# Nanobody changes against a DUF551 domain-containing protein

The target is a DUF551 domain-containing protein from Acinetobacter towneri.

Target sequence: MTDIHKEIDSLKAKSGYSGKPQQWQYGFDLACRELDKSKTVQGWISVDDNLPETEPNTVGVVCVVVCSLGNVYRARYTHDVDVGVDTKYWSEFAVNYNGKEYEHYEINAKITHWMPLPEPPTKECG

Starting nanobody, numbered sequentially along the chain: QVQLQESGGGLVQAGGSLRLSCAASGTTVSGNRMGWYRQAPGKERELVAGINPRGTTGYADSVKGRFTISRDNAKNTVYLQMNSLKPEDTAVYYCAVRKIIYDEEAYLYYYWGQGTQVTVSS

Every structure and every effect on binding described here is computed rather than measured.

## R33K/A106L

Is the R33K/A106L candidate predicted to bind worse than the starting design?

Result: No, it is predicted to bind better.

The starting design has no reliable modelled position on the target. In the candidate, K33 in CDR1 forms a salt bridge with target D82, and L106 in CDR3 lies against target V59 and F93. Charge pairing and a larger hydrophobic side chain could both help, but their effects cannot be separated. This candidate becomes the parent, the design on which further changes are made.

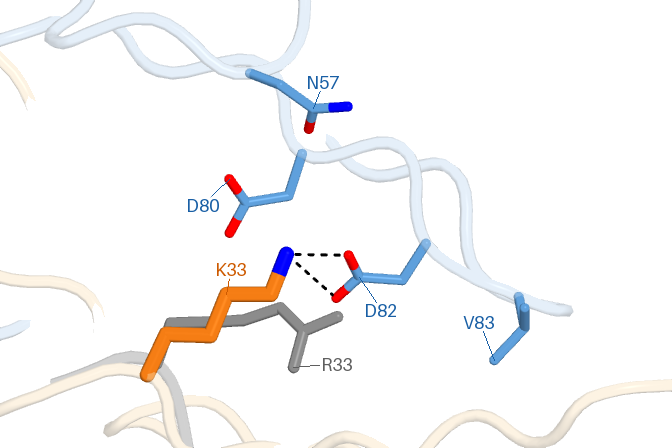
R33K near target D80, D82 and V83, with the old side chain gray, the new one orange and target residues blue. The close-ups each come from a single predicted structure, whose polar contacts are dashed; only those that persist from model to model count as bonds in the text.

## G31S

Is G31S, in CDR1, predicted to strengthen binding?

Result: No, it appears comparable to the parent.

G31 makes a backbone hydrogen bond with target H104, whereas S31 rests against target Y105. Binder T27 and T28 also lose their hydrogen bonds to target E103. The new packing may offset these losses, or those bonds may matter little. The parent stays.

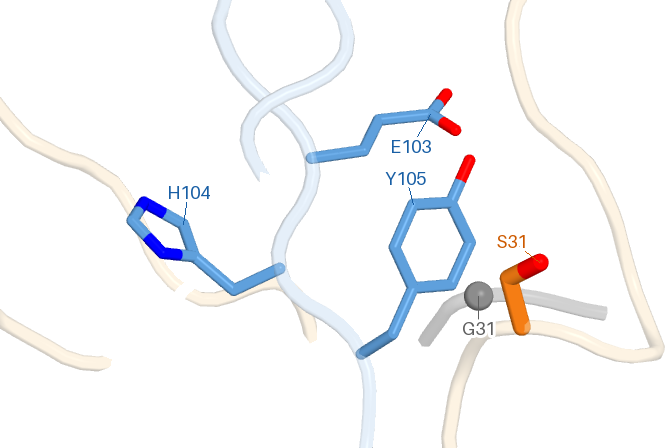
G31S beside target E103, H104 and Y105.

## I100D

Is I100D, in CDR3, expected to make binding worse?

Result: Yes, far worse in the prediction.

I100 nestles against target V59 and H104, while its backbone hydrogen-bonds to that of target Y102. With aspartate, the model finds no dependable binding arrangement. Burying a carboxylate means stripping away its water, which is probably too costly at a site suited to hydrocarbon. I100 is kept.

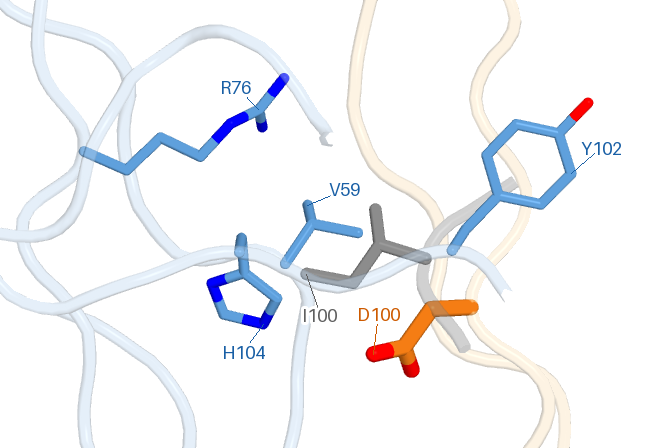
I100D among target V59, R76, Y102 and H104.

## T28R

True or false: relative to the parent, T28R in CDR1 is predicted to favor binding.

Result: False; predicted binding is essentially unaffected.

T28 packs against target E103 and hydrogen-bonds to it through both backbone and side chain. R28 retains only the backbone bond and forms no salt bridge, despite the acid nearby. The threonine side chain therefore seems dispensable, but the change offers no gain and is not adopted.

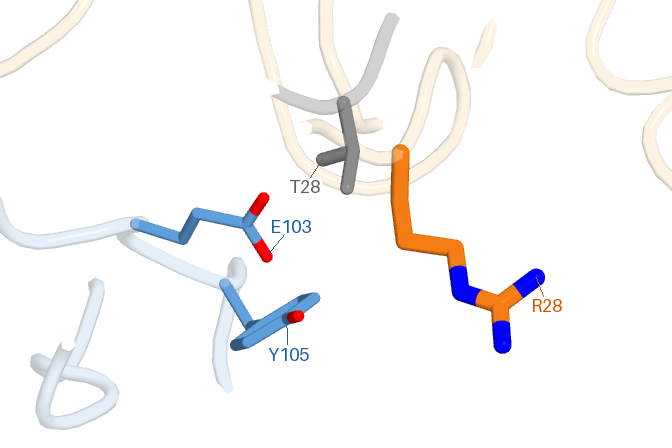
T28R near target E103 and Y105.

## L108R

Would the model prefer L108R, in CDR3, over the parent for engaging the target?

Result: No, the parent is predicted to bind better.

L108 covers T58 and V59 in a target loop. With arginine there, the nanobody can no longer be placed with confidence. A long, charged side chain is probably a poor match for this small, largely nonpolar surface, so the leucine remains.

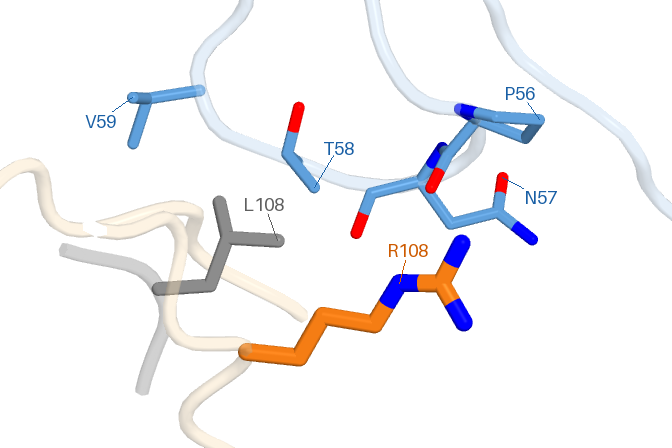
L108R, laid onto the parent's pose, beside target N57, T58 and V59.

## R54E/G58D

Is R54E/G58D, both in CDR2, a better, worse or equivalent predicted binder?

Result: Equivalent, according to the model.

R54 forms a salt bridge with target E106. E54 instead lies against target Y89 and hydrogen-bonds to the backbone of target W90. G58 only grazes target V83 and V85, while D58 packs against V85.

Elsewhere, binder N52 and P53 reach target Y89, and binder K33 gains a salt bridge with target D80. In CDR3, binder Y102 loses its packing with the target's own Y102, and binder L106 leaves target F93. These gains and losses may cancel. Neither change is carried forward.

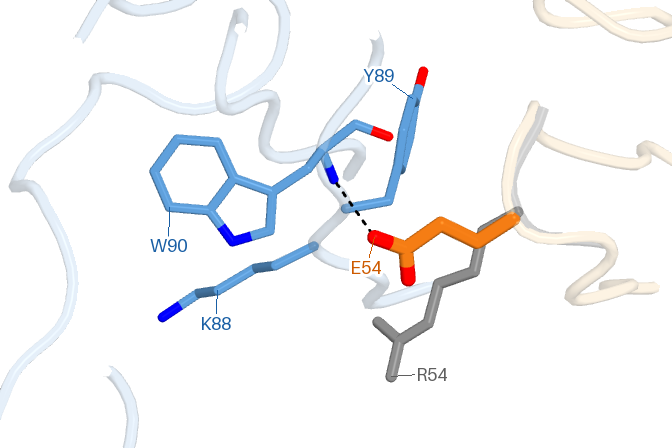
R54E near target K88, Y89 and W90, with the parent laid onto the candidate's pose.

## R54K

Is R54K predicted to bind the target worse than the parent?

Result: No, its predicted binding is far better.

K54 gives up arginine's salt bridge with target E106 and settles against target Y89. Binder N52 and P53 join it there, and binder R98 gains a hydrogen bond to the same tyrosine. The two CDR3 contacts lost with R54E/G58D are lost again.

Since the charge is unchanged, the benefit may come from how the loop fits around Y89. Yet R54E/G58D also reaches Y89 without improving, so that packing alone cannot explain the gain; the R98 bond may contribute. R54K enters the parent.

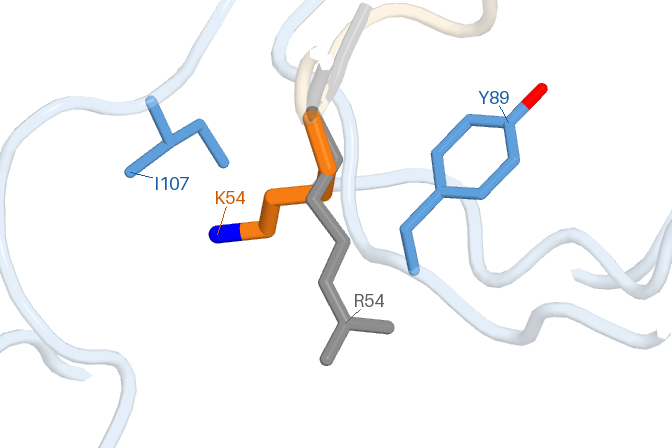
R54K near target Y89 and I107, with the parent laid onto the candidate's pose.

## K54P

Is the K54P candidate predicted to bind more strongly?

Result: Yes, it appears to bind more strongly.

Like lysine, P54 rests on target Y89. Binder N52 trades its Y89 contact for a hydrogen bond to target D80, and binder T28 loses a hydrogen bond to target E103. A positive charge at position 54 is apparently unnecessary. Proline stacks well on aromatic rings and restricts the backbone, so it may steady CDR2 in a useful shape. P54 is carried forward.

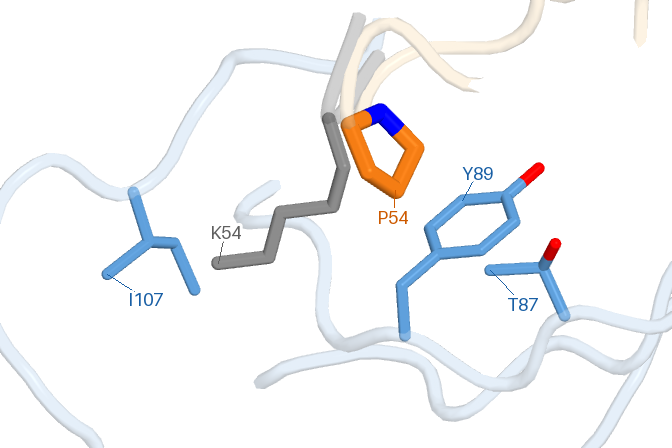
K54P beside target T87, Y89 and I107.

## N52F

Is N52F, in CDR2, expected to bind the target worse?

Result: No, it is expected to bind better.

N52 offers a hydrogen bond to target D80. F52 instead spreads across target D80, D82, V83, V85 and T87. Although this patch includes acids, its valines and threonine supply nonpolar surface, and covering it with a ring probably outweighs the lost bond. This candidate is the new parent.

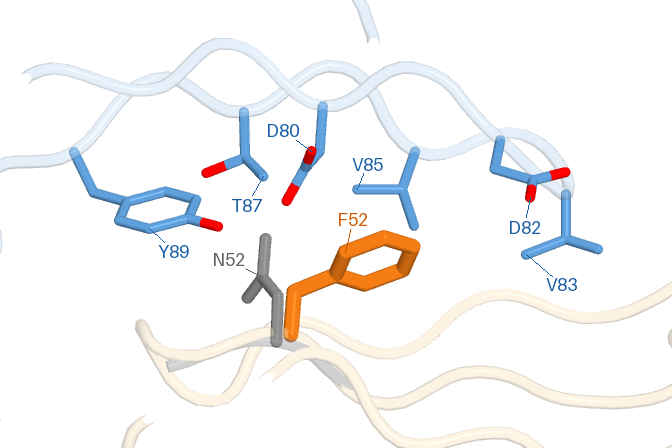
N52F among target D80, D82, V83, V85 and T87.

## N32L

True or false: N32L, in CDR1, would favor binding in the model.

Result: False; it is predicted to disfavor binding strongly.

N32 hydrogen-bonds to target E103. Leucine's side chain cannot do so, and it merely brushes target H104. Binder T27 also loses its bond to E103, while binder F52 and P54 lose contact with target T87 and Y89, respectively. Losses across both loops suggest that the asparagine helps position more than itself. N32 stays.

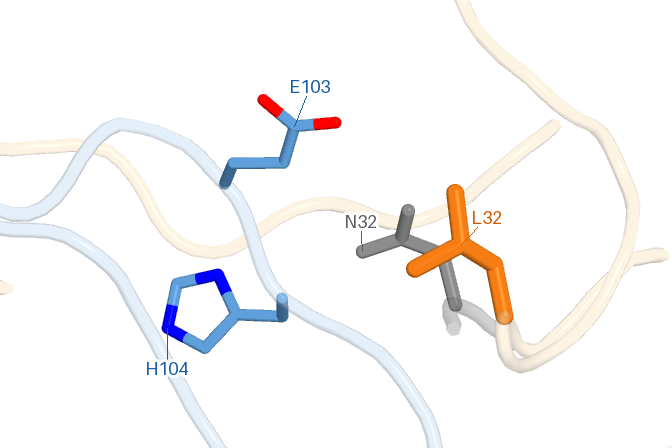
N32L beside target E103 and H104.

## P54I/L106P

Would P54I/L106P, in CDR2 and CDR3, be preferred over the parent for engaging the target?

Result: No, the parent is predicted to bind better.

I54 preserves the contact with target Y89. L106 touches target V59 and Y102, but P106 reaches only V59. Binder Y102 regains contact with target Y102, while binder F52 slips off target V83. A looser CDR2 or the shorter, more constrained residue in CDR3 could be responsible, and the pair does not tell us which. Both changes are dropped.

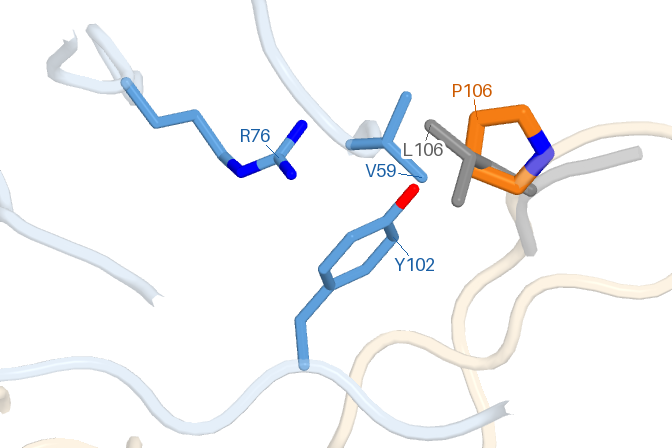
L106P near target V59, R76 and Y102.

## F52D

Does the model make F52D a better, worse or equivalent binder?

Result: A far worse predicted binder.

Of the broad patch covered by phenylalanine, D52 packs only against target T87, to which it also hydrogen-bonds. Its negative charge sits close to that of target D80. Lost coverage and repulsion together probably overwhelm the new bond, and the parent keeps F52.

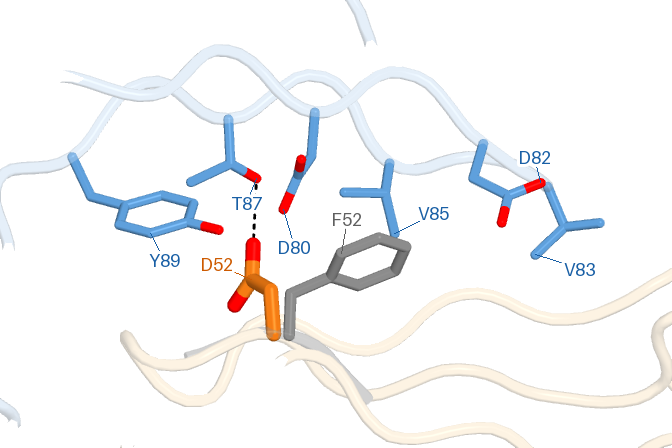
F52D among target D80, D82, V83, V85 and T87.

## Y59L

Is Y59L, in CDR2, predicted to bind worse than the parent?

Result: No, the two are predicted to be equivalent.

Y59 meets target V83 through a hydrogen bond between backbones. L59 lacks that bond and makes only glancing contact with V83. Neither the bond nor the ring seems essential, and the parent is unchanged.

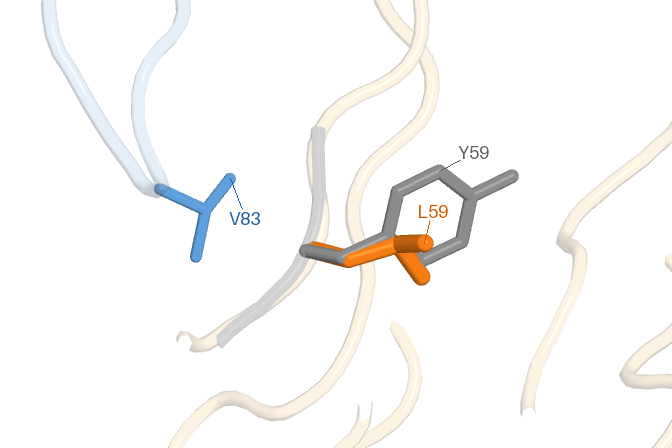
Y59L beside target V83.

## Y102D

Is Y102D, in the binder's CDR3, predicted to strengthen binding?

Result: No, it appears comparable.

Binder Y102 packs against target K100 and shares a backbone hydrogen bond with it. D102 keeps that bond but packs against target Y102, while binder D103 gains packing and a salt bridge with K100. The preserved backbone bond and the neighbor's new contacts may make up for the missing ring. The change is not retained.

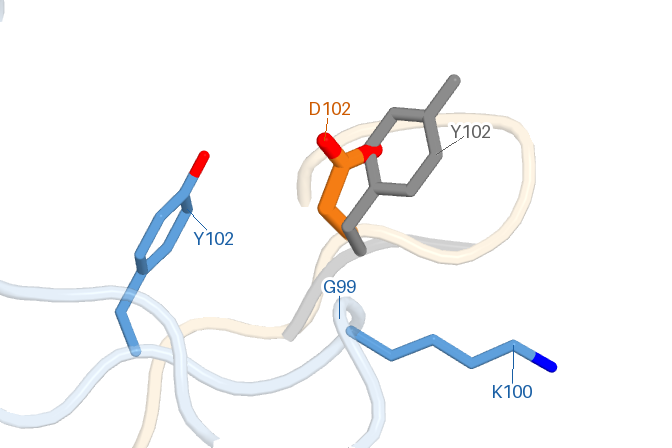
Binder Y102D near target G99, K100 and Y102.

## F52S

Is F52S expected to bind the target worse?

Result: Yes, the prediction is worse than for the parent.

Where phenylalanine lies across the patch from target D80 to T87, serine scarcely reaches target D80, T87 and Y89. The penalty is milder than with aspartate, consistent with losing coverage without adding repulsion. F52 remains.

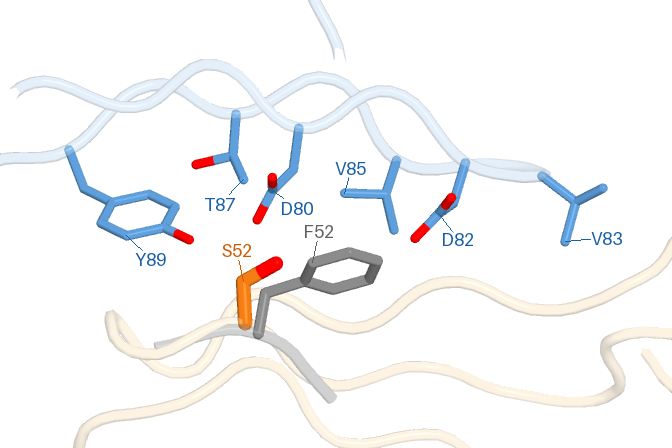
F52S among target D80, V83, V85, T87 and Y89.

## The overall best design

The best design carries R33K/N52F/R54P/A106L. It has a confidently modelled interface and is predicted to bind far better than the starting nanobody.

Final sequence: QVQLQESGGGLVQAGGSLRLSCAASGTTVSGNKMGWYRQAPGKERELVAGIFPPGTTGYADSVKGRFTISRDNAKNTVYLQMNSLKPEDTAVYYCAVRKIIYDEELYLYYYWGQGTQVTVSS

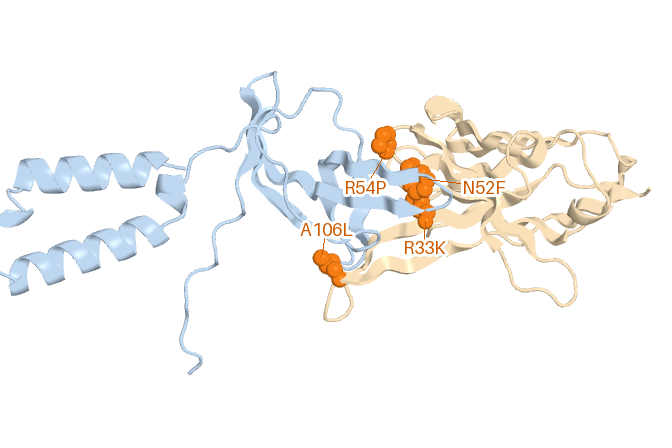
The whole final complex, with the target pale blue, the binder pale orange and side chains that differ from the start shown as orange spheres.

## What this target wants from a binder

The predictions favor hydrophobic side chains at two sites. Around target V59, CDR3 supplies I100, L108 and L106, although L106 is never changed alone. Across target D80 to Y89, CDR2 supplies a broad aromatic ring at position 52, with P53 and P54 against Y89. At position 54, proline fares best among the residues tried.

Polar partners complete the modelled interface. Binder N32 and K99 engage target E103, binder K33 pairs with target D82, and binder R98 meets target D80 and Y89. Of these, N32 has the clearest support from a single change. Binder positions 28, 31, 59 and 102 tolerate the substitutions tried, without gaining from them.

The predictions argue against aspartate at binder position 100, arginine at 108, a small or acidic residue at 52, and replacing the hydrogen-bonding N32 with a nonpolar leucine.